# Side-chain changes in a minibinder against a bacterial tetratricopeptide repeat protein

The starting design was a 69-residue minibinder that laid two helices against a largely helical site on its target, a bacterial tetratricopeptide repeat protein. All structures and binding effects were evaluated in silico rather than measured.

Target sequence: MTTFETLAERYERGVTFFEARDYITAAELLGTVSAEEPGNLAVRMLLARAYYHSAQLGRAEQELRKAVEQDPSDAYAHLLLGRTLQRQSRHGEGQGHLRLAAALSGEAAYAAFAP

Starting design: SDEDILTEEQIEAFYDLIDAAEDLIDARFWVVEHTGSEELAEALERGISRLEKAIFSLNQYVREHRPPQ

Predicted structure:
């Protein structure tokens, strides 16, 4: 006899692994949740953060581009996309997103990464 | 993996190393902006690339050798 895991329970497990800094396991779980709820921006952003902190930068970029397509005014999505691009040595493109993040948030600190 | 299970102290040490690598990567954005040396910029790029690979490998290693949950 097997116990079914709801999507919400899987998300909570993903959060638990993320908080324990097991970003690879978090991304595996959160990726399945995001696949079932592709419009859920909160899940997509947590998934992107897990990829980012485990240096899976190409995967982080893919999710962040989807996030900014879903909400072009999300300052944090642009911030993390810009940082992800800079970690891949794509500095000009990254700076563009960092400047947009600063403009959307009103936070001068975001602009510090977009000279 | 083998049966080498990391202690809590060892896990913390690996995360300290990962944190230090991320701090250096972040600081590099500031240094590159303020340097005029192409040679230094290229050396930093090579170093950052190695740190990025190390961050992933260390995350994988800790994941594979931490106590079962």
């Amino acid at each position: 006899m097997t116990t079914f895991e709801t999507l919400a329970e899987r998300y909570e497990r993903g959060v638990t692994f993320f908080e324990a800094r097991d970003y690879i396991t978090a991304a595996e779980l959160l990726g399945t949740v995001s696949a079932e709820e592709p419009g859920n921006l909160a899940v997509r952003m947590l998934l992107a953060r897990a990829y980012y902190h485990s240096a899976q930068l190409g995967r982080a970029e893919q999710e962040l581009r989807k996030a900014v397509e879903q909400d072009p005014s999300d300052a944090y999505a642009h911030l993390l996309l810009g940082r992800t691009l800079q970690r891949q040595s794509r500095h000009g493109e990254g700076q563009g997103h960092l400047r947009l993040a600063a403009a959307l948030s009103g936070e001068a600190a975001y602009a510090a990464f977009a000279p | 993996s083998d049966e080498d299970i990391l202690t809590e102290e060892q896990i913390e040490a690996f995360y300290d190393l990962i944190d230090a690598a991320e701090d250096l990567i972040d600081a590099r954005f500031w240094v590159v902006e303020h340097t005029g040396s192409e040679e230094l910029a290229e050396a930093l790029e090579r170093g950052i690339s190695r740190l990025e690979k190390a961050i992933f490998s260390l995350n994988q290693y800790v994941r594979e050798h931490r106590p079962p949950q």

On the binder's first helix, Tyr15 and Asp19 engaged target Arg21, while Ile25, Arg28 and Phe29 met target Arg87, His91 and Gln86, respectively. The second helix ran from Glu45, beside target Ser89 and His91, to Arg63, paired with target Glu28. Between them, binder Glu52 formed a salt bridge with target Arg87, and binder Ile55 and Phe56 covered target Ile24, Ala55 and Gln56. Each candidate was made from the running best and compared with it.

## p.Tyr15Phe

The first candidate, p.Tyr15Phe, scored above the starting design and became the running best. Removing the hydroxyl cost a hydrogen bond to the backbone of target Arg21, but the ring still rested against that residue, suggesting that packing mattered more. Elsewhere, binder Arg63 gained contact with target Asp22, and binder Gln60 left target Ile24.

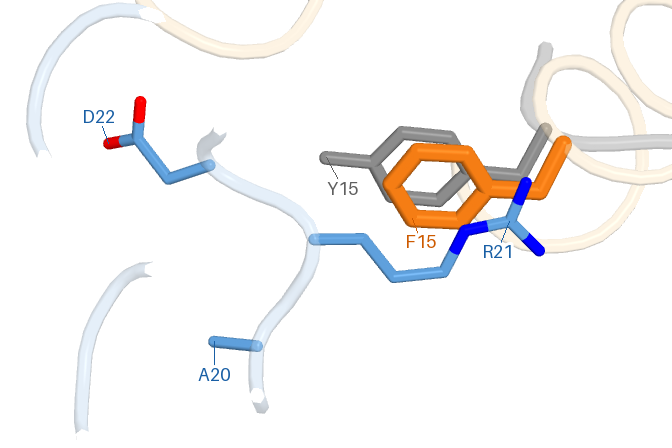
The p.Tyr15Phe change, with the old side chain in gray, the new in orange, and target Ala20, Arg21 and Asp22 in blue. Each close-up shows one of several predicted models, with close polar atoms joined by dashes; the description keeps to bonds found in a majority of the models.

## p.Asn59His

Predicted affinity increased with p.Asn59His, which was kept. Like asparagine, histidine on the second helix touched target Ser54 and hydrogen-bonded to the backbone of His53. Its ring also reached target Tyr23, plausibly adding packing without sacrificing the polar bond. Contacts gained elsewhere included one between binder Arg66 and target Ala20.

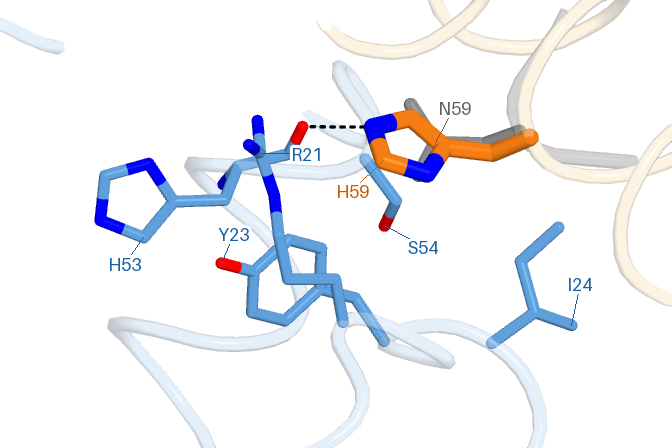
The p.Asn59His change among target Tyr23, His53 and Ser54.

## p.Arg66Phe

The loop change p.Arg66Phe scored far below the running best and was discarded. Arginine had lain against target Ala20 and hydrogen-bonded to its backbone, a bond that a phenyl ring cannot supply. The candidate could not be placed reliably, so that explanation remained tentative.

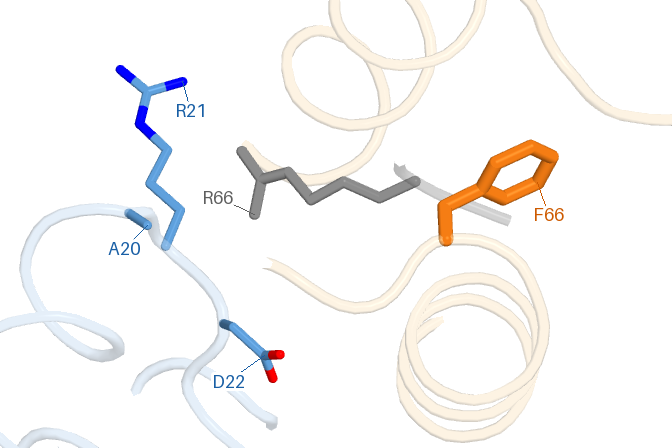
The p.Arg66Phe change with target Ala20, Arg21 and Asp22.

## p.Glu22Leu

With p.Glu22Leu the modelled interface deteriorated, and glutamate was retained. This first-helix residue had only grazed target His53, whereas leucine met target Gly96, His97 and Leu100 in a different binding arrangement. The new packing therefore did not simply add to the existing interface.

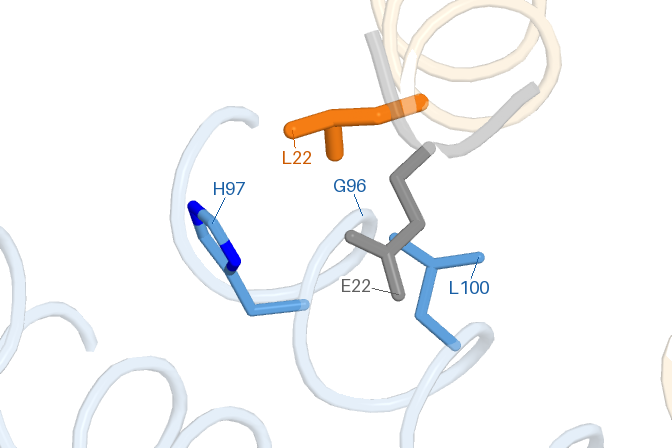
The p.Glu22Leu change near target Gly96, His97 and Leu100, with the old binder overlaid on the new pose.

## p.Glu22Ile

The p.Glu22Ile candidate was expected to be a much weaker binder and was dropped. The faint contact with target His53 gave way to packing against Leu100, again in another pose. A hydrophobic side chain here may have encouraged a competing arrangement.

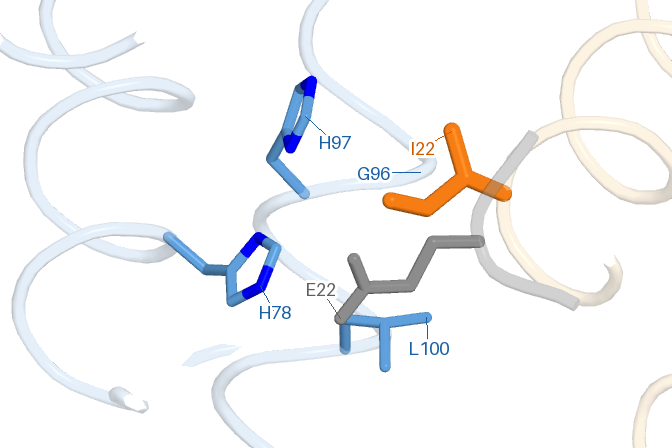
The p.Glu22Ile change near target His78, His97 and Leu100, with the old binder overlaid on the new pose.

## p.Asp19Lys

The charge reversal p.Asp19Lys was predicted to weaken binding greatly and was not kept. Aspartate had formed a salt bridge with target Arg21, while lysine found no stable partner. The binder shifted, and its Phe15 moved from target Arg21 to Tyr23, suggesting that the charge pair had helped position the first helix.

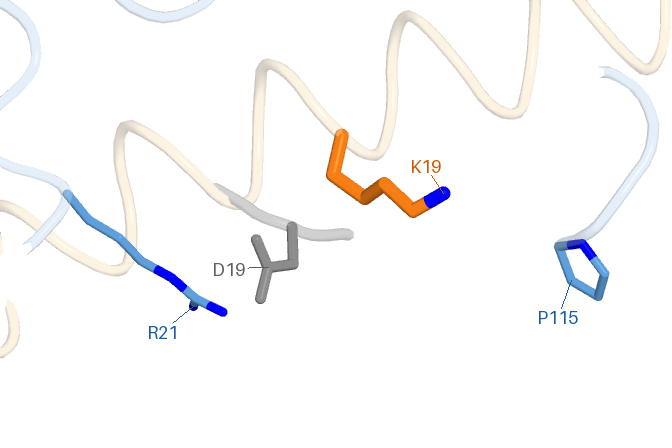
The p.Asp19Lys change with target Arg21 and Pro115.

## p.Glu22Arg

Predicted affinity decreased sharply with p.Glu22Arg, leaving the running best unchanged. No dependable pose emerged. Glutamate's marginal contact with target His53 did not explain why this position was so sensitive.

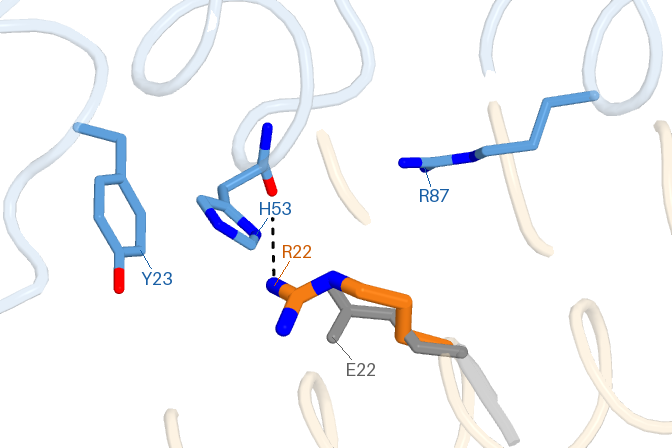
The p.Glu22Arg change with target Tyr23, His53 and Arg87.

## p.Phe29Ile + p.Gln69Leu

Together, p.Phe29Ile + p.Gln69Leu improved the modelled interface, and both were carried forward. Binder position 29 exchanged contact with target His91 for Gln86. At the binder's C-terminus, where glutamine had lacked a lasting partner, leucine settled against target Phe17 and Ala20, a nonpolar patch suited to it. Binder Arg28 and Val32 also gained contacts with target His91. This comparison alone could not apportion the benefit between the two changes.

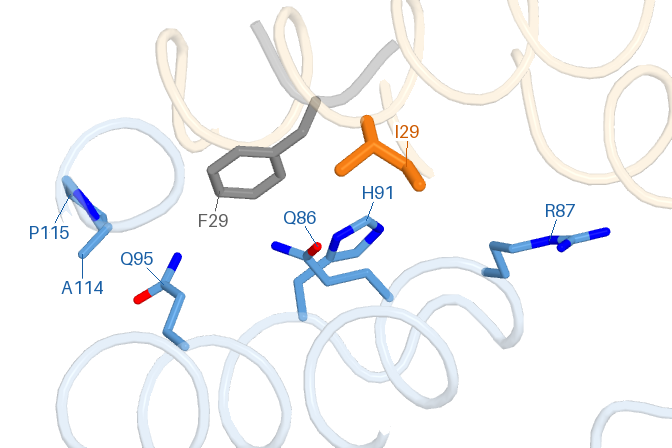
The p.Phe29Ile change among target Gln86, Arg87 and His91.

## p.Glu22Ala + p.Ile29Val

The pair p.Glu22Ala + p.Ile29Val scored below the running best and was set aside. Both side chains became smaller, and the binder adopted another pose. Its Ala22 brushed target Leu100 rather than His53, and its Val29 met target Gln95 rather than Gln86. Neither change could be blamed separately.

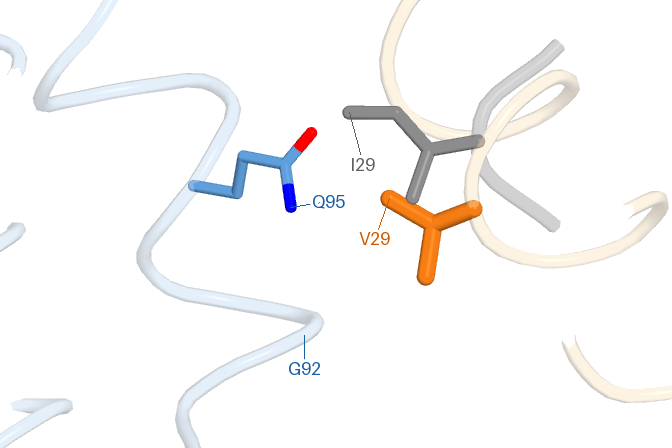
The p.Ile29Val change near target Gly92 and Gln95, with the old binder overlaid on the new pose.

## p.Arg28Lys

The modelled interface deteriorated severely with p.Arg28Lys, so arginine stayed. It had hydrogen-bonded to target His91, whereas lysine sat near the similarly charged target Arg99 in a shifted pose. The salt bridge from binder Asp19 to target Arg21 also disappeared, as did contacts on the second helix. Repulsion and this wider displacement may both have contributed.

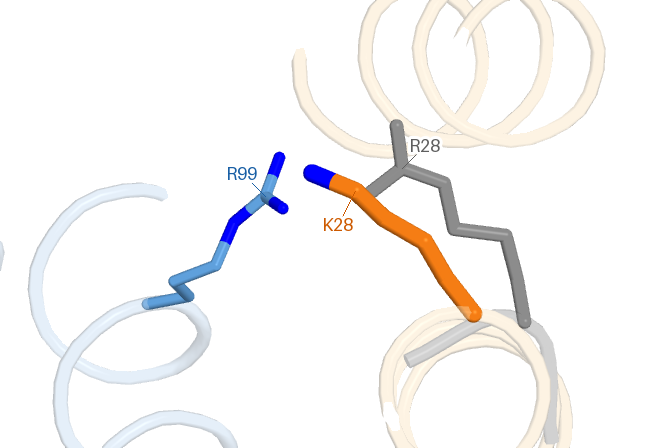
The p.Arg28Lys change beside target Arg99, with the old binder overlaid on the new pose.

## p.His59Ile

A much weaker binder was expected from p.His59Ile, which was rejected. Its placement was uncertain, but a branched aliphatic side chain could not reproduce histidine's hydrogen bond to the backbone of target His53. It may also have fitted less well against target Tyr23 and Ser54.

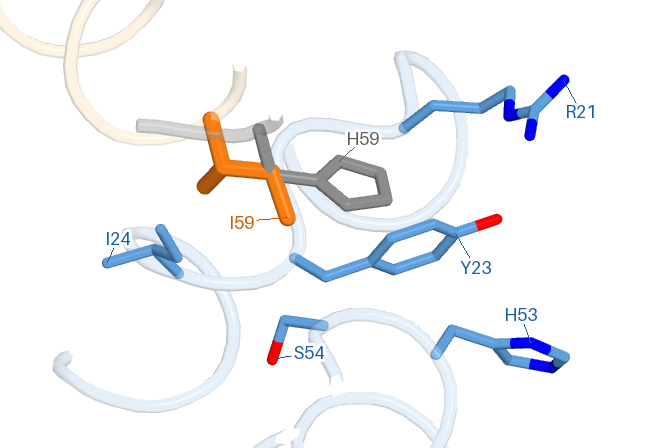
The p.His59Ile change among target Tyr23, His53 and Ser54, with the candidate overlaid on the earlier pose.

## p.Asp19Gln

The p.Asp19Gln candidate scored far below the running best and went no further. Neutral glutamine could not maintain the salt bridge to target Arg21, and no convincing bound arrangement was found. Together with the lysine result, this suggested that the position needed negative charge, not merely polarity.

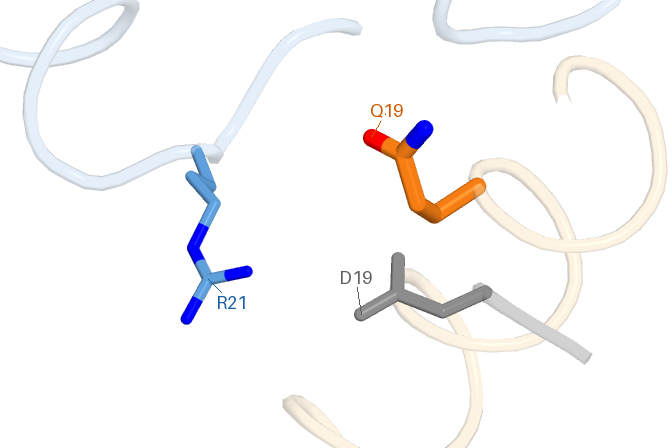
The p.Asp19Gln change beside target Arg21.

## p.Leu69Arg

Introducing p.Leu69Arg greatly decreased predicted affinity, and leucine was retained. Arginine still touched target Phe17, but exchanged Ala20 for Thr25 and a salt bridge with Asp22. The pose shifted, separating binder Phe15, Ile29 and Val32 from target Arg21, Gln86 and His91, respectively. The new charge pair apparently could not compensate.

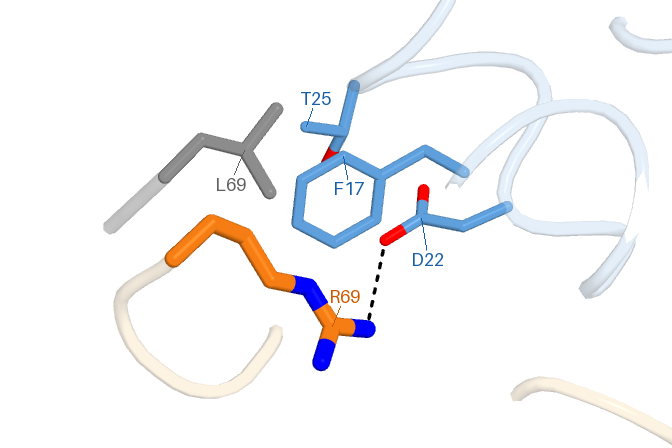
The p.Leu69Arg change near target Phe17, Asp22 and Thr25, with the old binder overlaid on the new pose.

## p.Glu52Asp

Predicted affinity was essentially unchanged by p.Glu52Asp, which was not adopted. The shorter acid preserved the salt bridge with target Arg87 while exchanging contact with Leu57 for Ala55. Other contacts were both gained and lost, and side-chain length seemed to matter little with the charge pair intact.

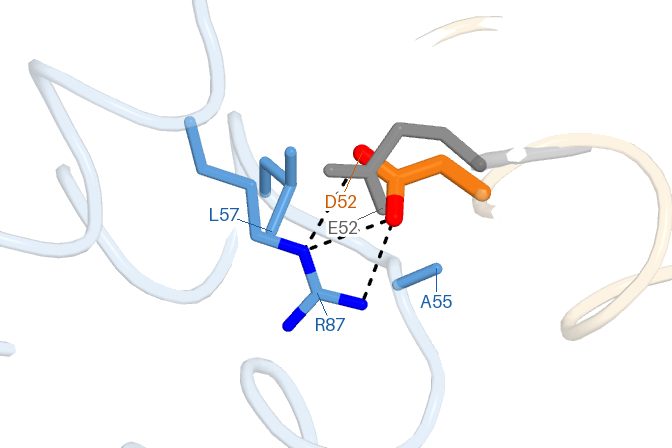
The p.Glu52Asp change among target Ala55, Leu57 and Arg87.

## p.Glu45Lys

The charge reversal p.Glu45Lys was predicted to strengthen binding and entered the running best. Glutamate had hydrogen-bonded to target Ser89, whereas lysine simply leaned against it. These contacts did not explain the gain. Binder Arg28 also lost its hydrogen bond to target His91, implying that this bond was dispensable.

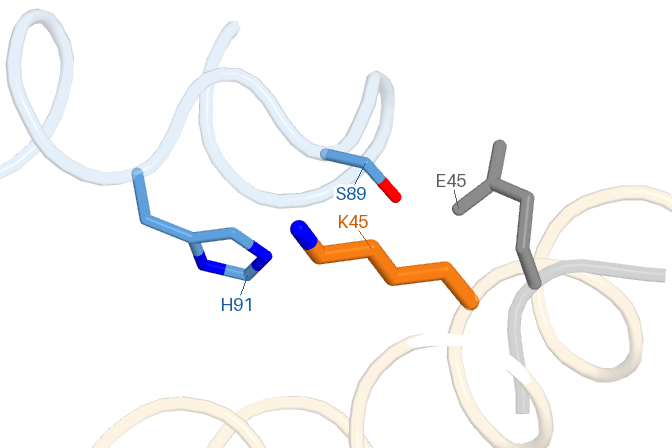
The p.Glu45Lys change beside target Ser89 and His91.

## p.Ile29Phe

The reversion p.Ile29Phe scored far below the running best and was discarded. Isoleucine had nestled among target Gln86, Arg87 and His91, but phenylalanine held no consistent contact. Binder Val32 also lost target His91, and binder Glu33 lost its hydrogen bond to target Gln86. This isolated the value of isoleucine in the current background, where the ring was perhaps too bulky.

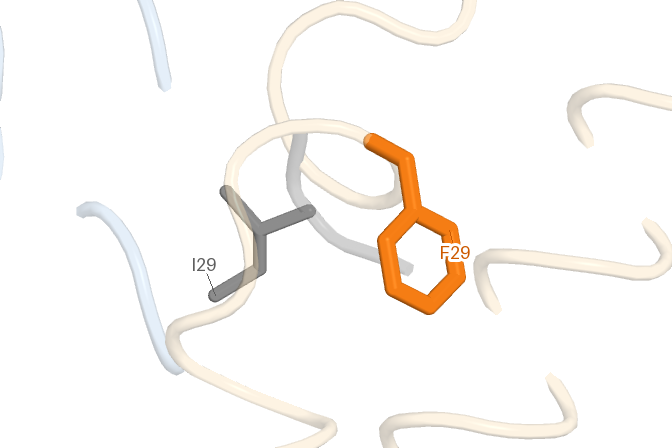
The p.Ile29Phe change, with the old binder overlaid on the new pose and no target residue near enough to draw.

## The resulting design and the target's preferences

The best design overall carried p.Tyr15Phe + p.Phe29Ile + p.Glu45Lys + p.Asn59His + p.Gln69Leu. It scored far above the starting design, and its interface was predicted with confidence.

Final design: SDEDILTEEQIEAFFDLIDAAEDLIDARIWVVEHTGSEELAEALKRGISRLEKAIFSLHQYVREHRPPL

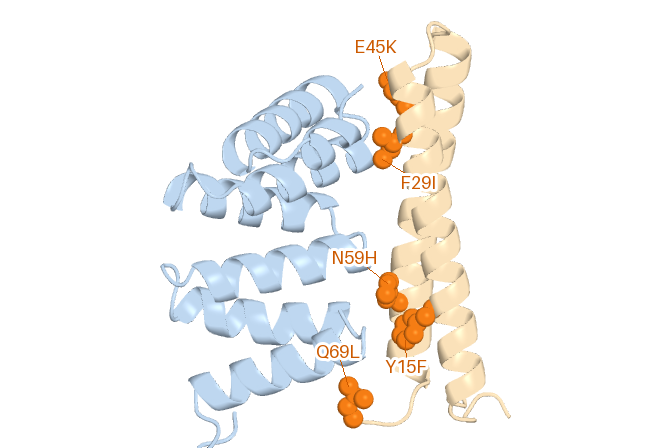
The final complex, with the target in pale blue, the binder in pale orange and the changed side chains as orange spheres.

Around target Arg21, the predictions favored phenylalanine at binder position 15 and aspartate at 19. They also favored a nonpolar Leu69 against target Phe17 and Ala20, and an aliphatic Ile29 among target Gln86, Arg87 and His91. On the second helix, they preferred lysine at 45 and a ring able to hydrogen-bond at 59, and accepted either acid at 52 opposite target Arg87. Packing by binder Ile55 and Phe56 and salt bridges from binder Asp26 and Arg63 also featured in the modelled interface, although these positions were never varied.

The predictions further favored keeping binder Glu22, Arg28 and Arg66, even though the first two made no contacts in the final interface. They disfavored removing the charge at 19, phenylalanine at 29 or 66, isoleucine at 59 and arginine at 69. New contacts that came with a displaced binder consistently scored below the arrangement they replaced.